Biochemist: The target is a thioredoxin domain-containing protein from Sordariomycetes, and the binder is a 67-residue minibinder.

Target sequence: MPRLSTVTHPRSWVVQFADKKVVLVSVPGAFTGTCSEKHLPGYLANLAKFKEKGVDKIVVIAYNDAYVMSAWGKAHGVQGDDILFFTDTNTEFSKRLGWMKGERTARYALVVDHETITYAEKEPAREVTVSSADAVLAAL

Starting binder: QREELIKELFESLSEEDKEYVRKNVEKIDIPDAYFIKGNKLFILALLFPKDDPDKPARIVALERKLQ

Predicted starting complex, target first:
């Protein structure tokens, strides 16, 4: 006798990025000088190179709320799903890494390849060096 | 709150993914780092391995429909 044994699942969660190569770049703040003039533009200018190296997604993260992060992506002309703008609410994600800058996220970059961190570098100063698009590309 | 989210997450996984978590993952942590597109929420999750608490966590995103 067939049962009505199928539990009506609550809204299901789908695991994403597990089978992907993702670059996560953190900036101290959306719409700020270095972040808007150098750091993010470096990733935008190199998007094709990231794709050539097998990067499926670029995640940009900062302490700003989700509305500000969305607006920041639009202000730079970002369309589609290649670059995603995440809010790090109360810097909770960055705190787990210990990579804070005061009450904001530090400037850093990760490569997450099939769930595993394969590159992790935090800027020691205000300049964009180890977290730049060029530095991350060189490590891929 | 967070415990309820983690329980809901685990219950929604495929049996394959449930088995992976049972065997390999000591702790799931879901910092409130997220992105919303349309009616979908994407939130980052940290998977801490059982074998060494000093090893780096694994990182995934969790996607859910909003409604």
């Amino acid at each position: 006798m067939p049962r009505l044994s199928t539990v009506t699942h609550p809204r299901s969660w789908v695991v994403q990025f597990a089978d992907k190569k993702v670059v996560l770049v953190s900036v101290p703040g959306a719409f700020t000088g270095t972040c808007s003039e150098k750091h993010l533009p470096g990733y935008l200018a190199n998007l094709a190179k990231f794709k050539e190296k097998g990067v499926d997604k670029i995640v940009v993260i900062a302490y700003n709320d989700a509305y500000v992060m969305s607006a920041w992506g639009k202000a730079h002309g970002v369309q589609g799903d290649d670059i995603l703008f995440f809010t790090d609410t109360n810097t909770e994600f960055s705190k787990r890494l210990g990579w804070m800058k005061g009450e904001r996220t530090a400037r850093y970059a990760l490569v997450v390849d099939h769930e595993t961190i394969t590159y992790a570098e935090k800027e020691p100063a205000r300049e964009v060096t180890v977290s730049s698009a060029d530095a991350v590309l060189a490590a891929l | 709150q967070r415990e309820e989210l983690i329980k809901e997450l685990f219950e929604s996984l495929s049996e394959e993914d449930k088995e992976y978590v049972r065997k390999n993952v000591e702790k799931i942590d879901i910092p409130d780092a997220y992105f919303i597109k349309g009616n979908k929420l994407f939130i980052l999750a940290l998977l801490f391995p059982k074998d060494d608490p000093d090893k780096p966590a694994r990182i995934v995103a969790l996607e859910r429909k909003l409604q």

Where does the binder sit?

Structural biologist: Its second strand pairs with the target backbone at T87, and its fourth at target V14, Q16 and E115. Its side chains cover target W13, F86 and F93 and form salt bridges with target D81, E92, R96 and E115. All structures and binding effects here are computed predictions, not experimental findings.

Biochemist: Each trial mutates the best binder so far, the parent sequence. How would L to A at position 13, Y to N at 34 and K to R at 37 change the interaction?

Structural biologist: They are predicted to weaken it greatly. In the parent sequence, Y34 rests against target A66 and T87, and K37 pairs with target D81. The variant has no reliable placement, and the three effects cannot be separated.

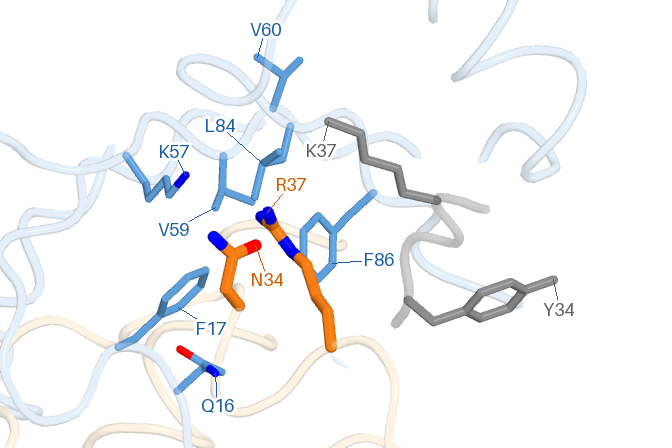
Y to N at 34 and K to R at 37, overlaid on the parent pose near target L84 and F86, with old side chains gray, new ones orange and target residues blue. The close-ups each come from a single predicted structure, whose polar contacts are dashed; only those that persist from model to model count as bonds in the text.

Biochemist: Is the variant with D to G at position 32, I to V at 59 and R to Q at 64 a poorer binder?

Structural biologist: Yes, a far poorer one in the prediction. Binder G32 retains just part of the hydrogen bonding to target T89 and none to E92. V59 keeps its partners, while Q64 trades target R11 for V7. Glycine may loosen the loop, but its effect is not isolated.

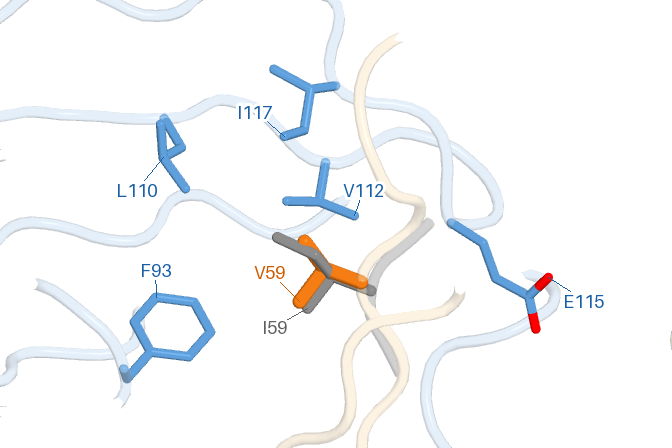
I to V at 59, with target F93, V112 and I117.

Biochemist: What does K to N at position 37 do to affinity?

Structural biologist: It sharply reduces predicted affinity. Lysine forms a salt bridge with target D81, whereas the variant cannot be placed with confidence. Asparagine, short and neutral, probably cannot replace that charge pair.

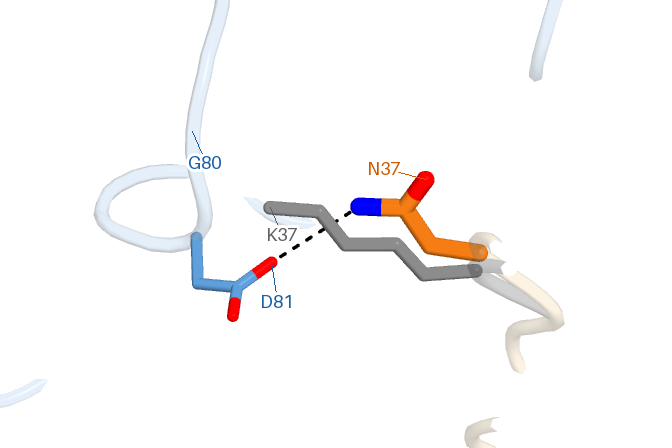
K to N at 37, with target G80 and D81.

Biochemist: How would K to E at position 65 change the interaction?

Structural biologist: It is expected to weaken it. Neither side chain at this fourth-strand position consistently touches the target, so the contacts do not explain the loss.

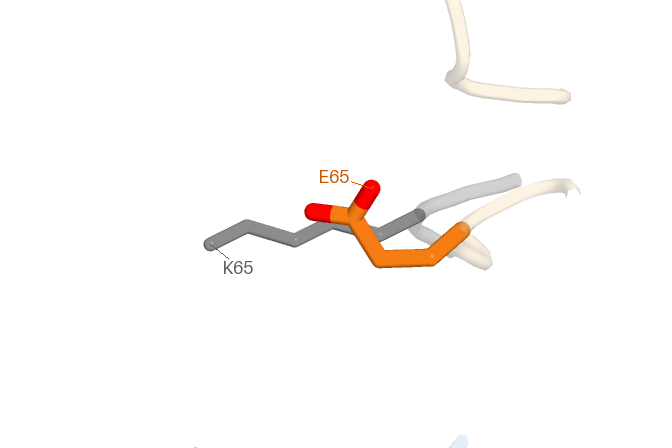
K to E at 65, with no target residue near enough to draw.

Biochemist: Does D to Y at position 32 make a poorer binder?

Structural biologist: Yes, a much poorer one, as modelled. The parent loop hydrogen bonds through its backbone to target T89 and E92, but the variant finds no convincing pose. A bulky ring may not fit there.

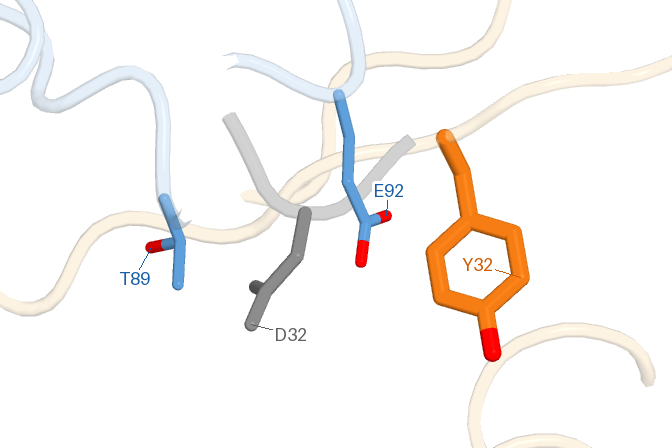
D to Y at 32, overlaid on the parent pose beside target T89 and E92.

Biochemist: What do F to L at position 42, V to A at 60 and R to K at 64 do to affinity?

Structural biologist: Computed affinity drops steeply. In the parent sequence, F42 meets target F86, V60 meets target V15, A18 and E115, and R64 meets target R11 and W13. Smaller side chains may thin that packing, though the new arrangement is too uncertain to tell.

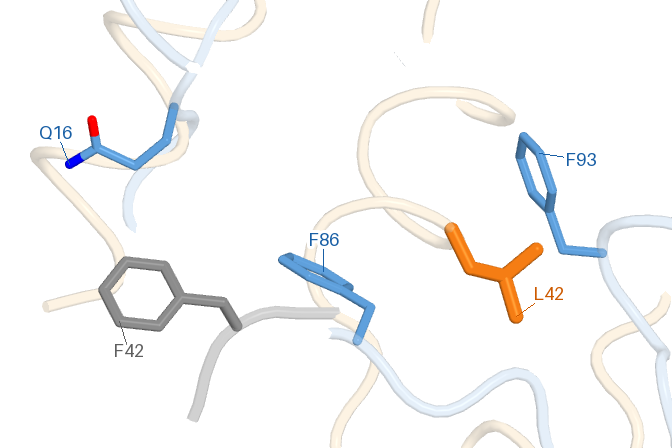
F to L at 42, overlaid on the parent pose near target F86 and F93.

Biochemist: How would D to G at position 54, A to P at 57 and L to I at 62 change the interaction?

Structural biologist: They likely wouldn't change it, by the prediction, so the parent sequence stays. Binder position 54 has no lasting contact, and 57 only grazes target I117 either way. I62 loses target V15 but keeps W13, which may suffice.

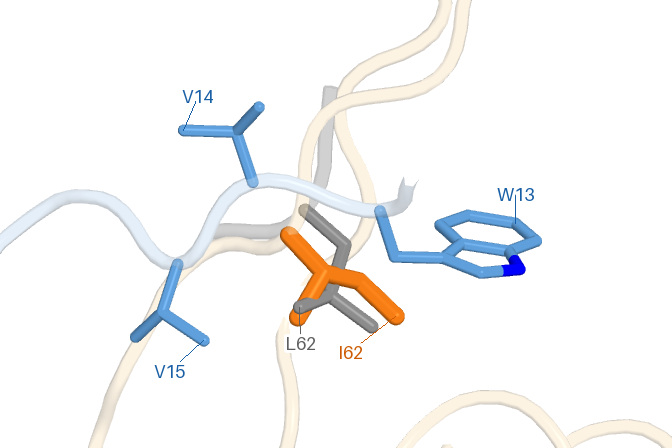
L to I at 62, with target W13, V14 and V15.

Biochemist: Is the variant with L to E at position 13, A to G at 33 and I to L at 43 a poorer binder?

Structural biologist: Yes, it is predicted to be far poorer, with no dependable pose. Originally, binder A33 lies against target D88, and I43 against target W13. Glycine could destabilize the second strand, but any of the mutations may contribute.

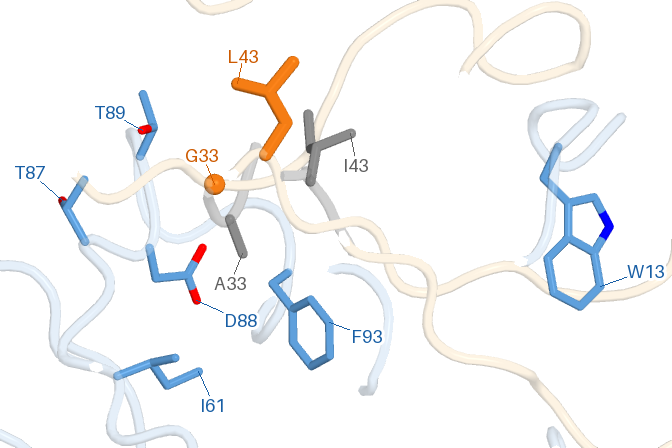
A to G at 33 and I to L at 43, with target W13, D88 and F93.

Biochemist: What does A to I at position 61 do to affinity?

Structural biologist: It greatly raises predicted affinity, and this becomes the parent sequence. Both residues pair with the backbone of target Q16 and touch target F17. Isoleucine favors strands and offers more nonpolar surface, so it plausibly fills the spot better. Elsewhere, binder S12 moves from target S12 and W13 to T6 and V7.

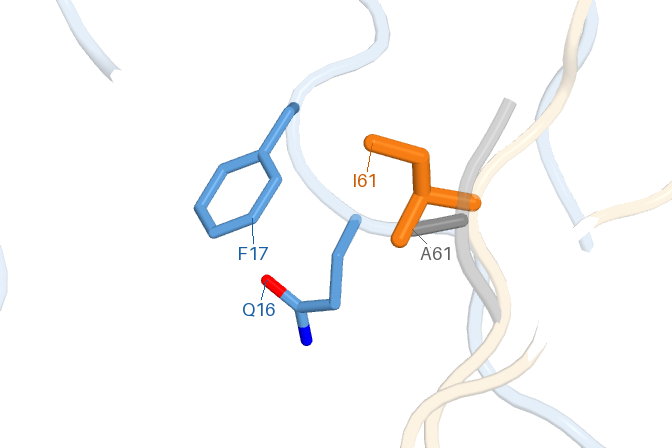
A to I at 61, with target Q16 and F17.

Biochemist: How would L to V at position 9, F to L at 35 and I to M at 59 change the interaction?

Structural biologist: They would strengthen it, the model predicts, and all are carried forward. Binder V9 makes only glancing contact, and L35 still covers target L84, F85 and F86. M59 keeps target F93, V112 and I117 while adding L24. Flexible methionine may reach deeper into this hydrophobic patch, though it cannot take sole credit.

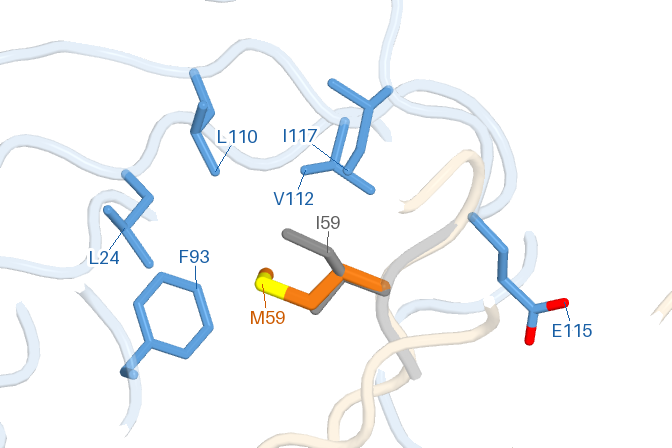
I to M at 59, with target L24, F93, V112 and I117.

Biochemist: Does D to S at position 32 make a poorer binder?

Structural biologist: No, an equivalent one in the prediction, and it is not kept. Serine preserves the backbone hydrogen bonds to target T89 and E92 and adds its own to E92, suggesting that aspartate's charge is dispensable.

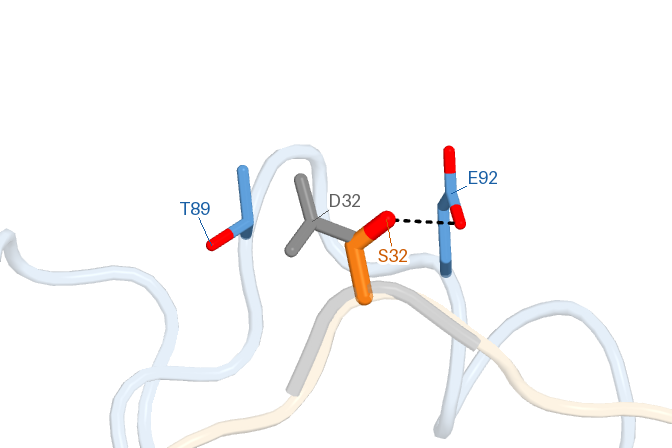
D to S at 32, with target T89 and E92.

Biochemist: What do L to F at position 13, K to L at 37 and L to M at 41 do to affinity?

Structural biologist: They severely reduce modelled affinity and leave the pose unresolved. In the parent sequence, L13 brushes target V15, L41 touches target W13, and K37 holds target G80 and D81. Losing lysine is a likely cause, given the result with asparagine there.

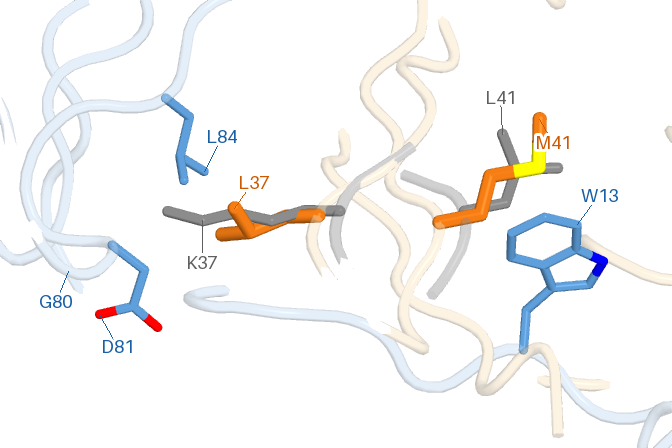
K to L at 37 and L to M at 41, with target W13, G80 and D81.

Biochemist: How would A to V at position 33, L to M at 35 and L to F at 62 change the interaction?

Structural biologist: They are predicted to weaken it. Binder V33 presses closer to target F86, D88 and F93, M35 adds target S70, and F62 adds target F17. However, the binder shifts and its R2 loses the salt bridge to target E92. The bulkier residues may disturb the overall fit.

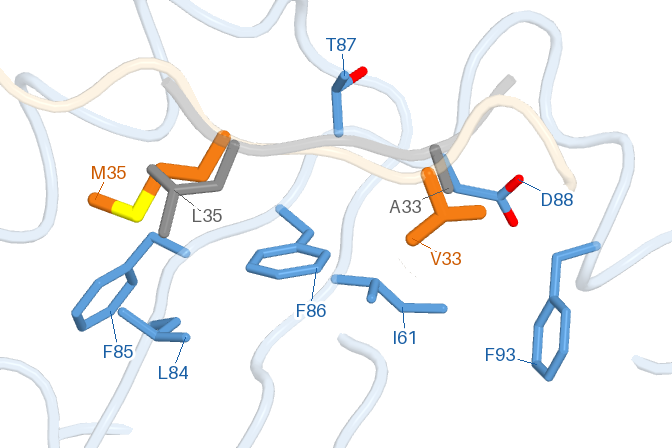
L to M at 35 and A to V at 33, with target L84, F86, D88 and F93.

Biochemist: Is the variant with L to R at position 5, I to M at 43 and M to Y at 59 a poorer binder?

Structural biologist: Yes, far poorer, as computed. Binder positions 5 and 43 still touch target W13. Y59 reaches target V22 and L110 but loses backbone pairing with E115, while binder I61 leaves target F17. Tyrosine may pry the fourth strand away.

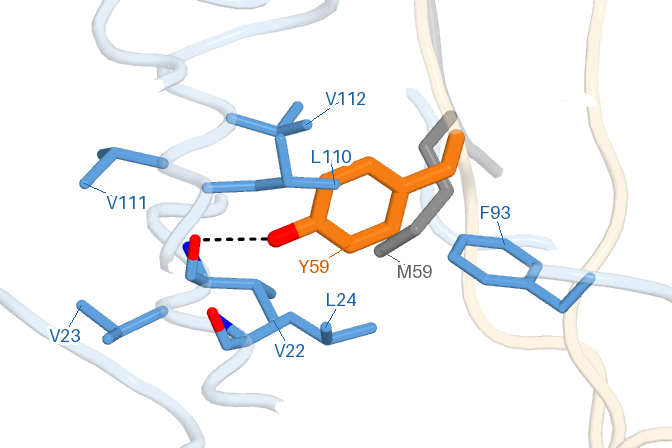
M to Y at 59, with target V22, L24, F93 and L110.

Biochemist: What does P to M at position 31 do to affinity?

Structural biologist: It reduces predicted affinity. Proline sits against target E92 and F93, and methionine against target F93 and R96. Proline's rigidity probably helps shape this loop.

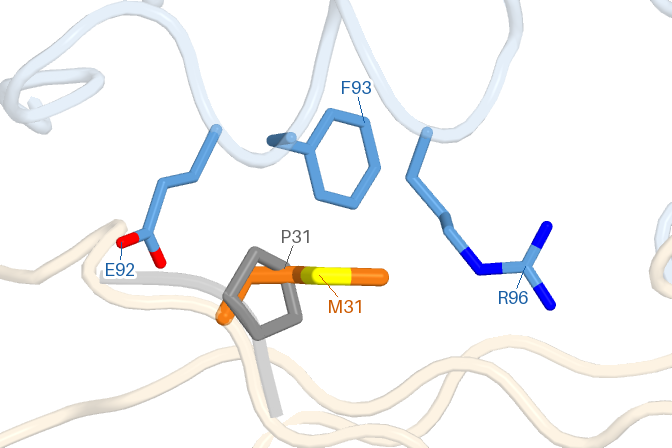
P to M at 31, with target E92, F93 and R96.

Biochemist: How would D to E at position 29, P to F at 31 and R to E at 64 change the interaction?

Structural biologist: They are expected to weaken it. Binder E29 keeps the salt bridge to target R96, and E64 trades target S12 for R11. F31 adds target R96, but the binder moves and its D32 loses backbone pairing with target T89. Removing proline may again be responsible.

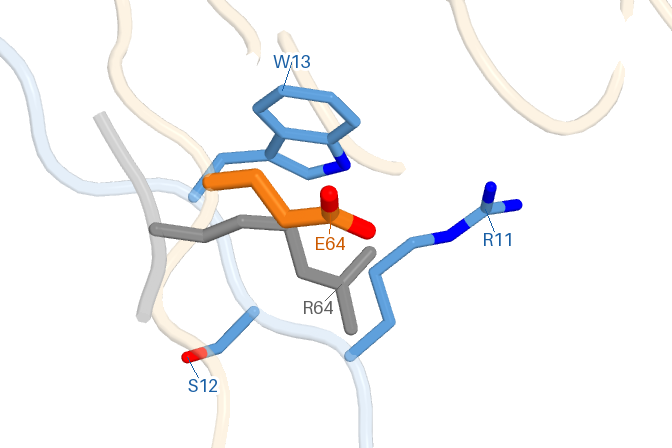
R to E at 64, with target R11, S12 and W13.

Biochemist: Does R to F at position 64 make a poorer binder?

Structural biologist: No, it is modelled as equivalent, so the parent sequence stands. Both side chains lie against target S12 and W13, apparently without needing a charge.

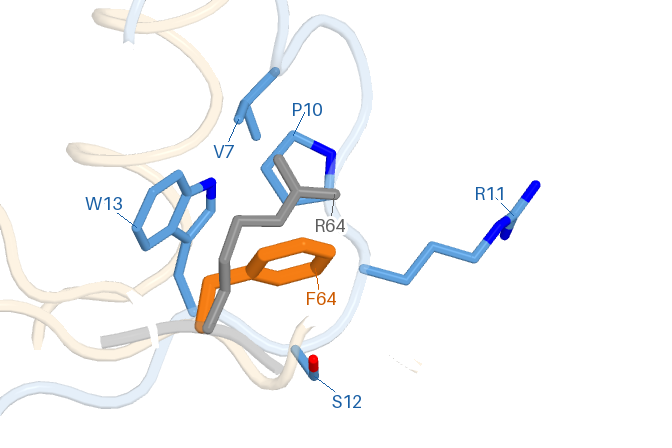
R to F at 64, with target R11, S12 and W13.

Biochemist: What does D to P at position 32 do to affinity?

Structural biologist: It leaves predicted affinity about the same and is not adopted. Proline loses the hydrogen bond to target E92 but retains those to target T89, which seem to matter more.

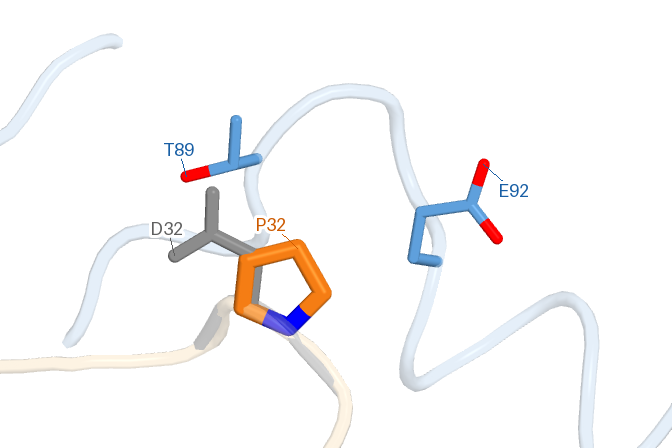
D to P at 32, with target T89 and E92.

Biochemist: Which design is best overall?

Structural biologist: The one combining A to I at position 61, L to V at 9, F to L at 35 and I to M at 59. It has a confidently modelled interface and is predicted to bind far better than the start.

Final sequence: QREELIKEVFESLSEEDKEYVRKNVEKIDIPDAYLIKGNKLFILALLFPKDDPDKPARMVILERKLQ

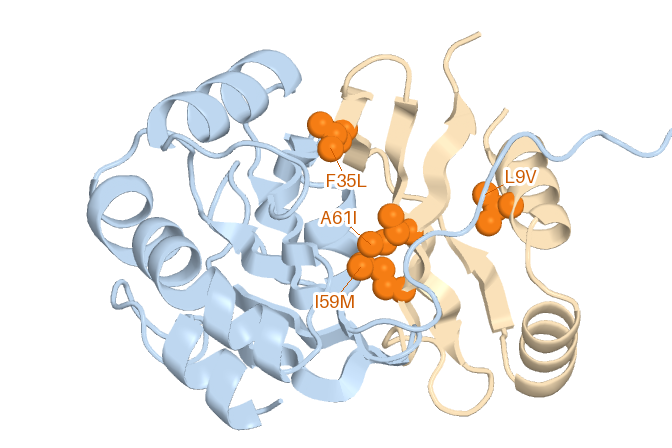
The final complex, with the target pale blue, the binder pale orange and mutated side chains as orange spheres.

Biochemist: What does this target want from a binder?

Structural biologist: The predictions favor backbone pairing supported by well-fitted hydrophobic side chains. Isoleucine at binder position 61, against target F17, is the clearest gain. Methionine at 59 and leucine at 35 suit the patches around target F93 and F86, though their evidence comes from a combined change. Binder L5, L41, I43 and L62 supply nonpolar cover for target W13, and Y34 pairs with target T87.

They also favor lysine at 37 for target D81, proline at 31, and a compact residue at 32 that preserves pairing with target T89. Position 64 accepts arginine or phenylalanine. They disfavor replacing binder K37 or P31, tyrosine at 32, glutamate at 65 and, less certainly, extra bulk that gains contacts while displacing the binder's strands.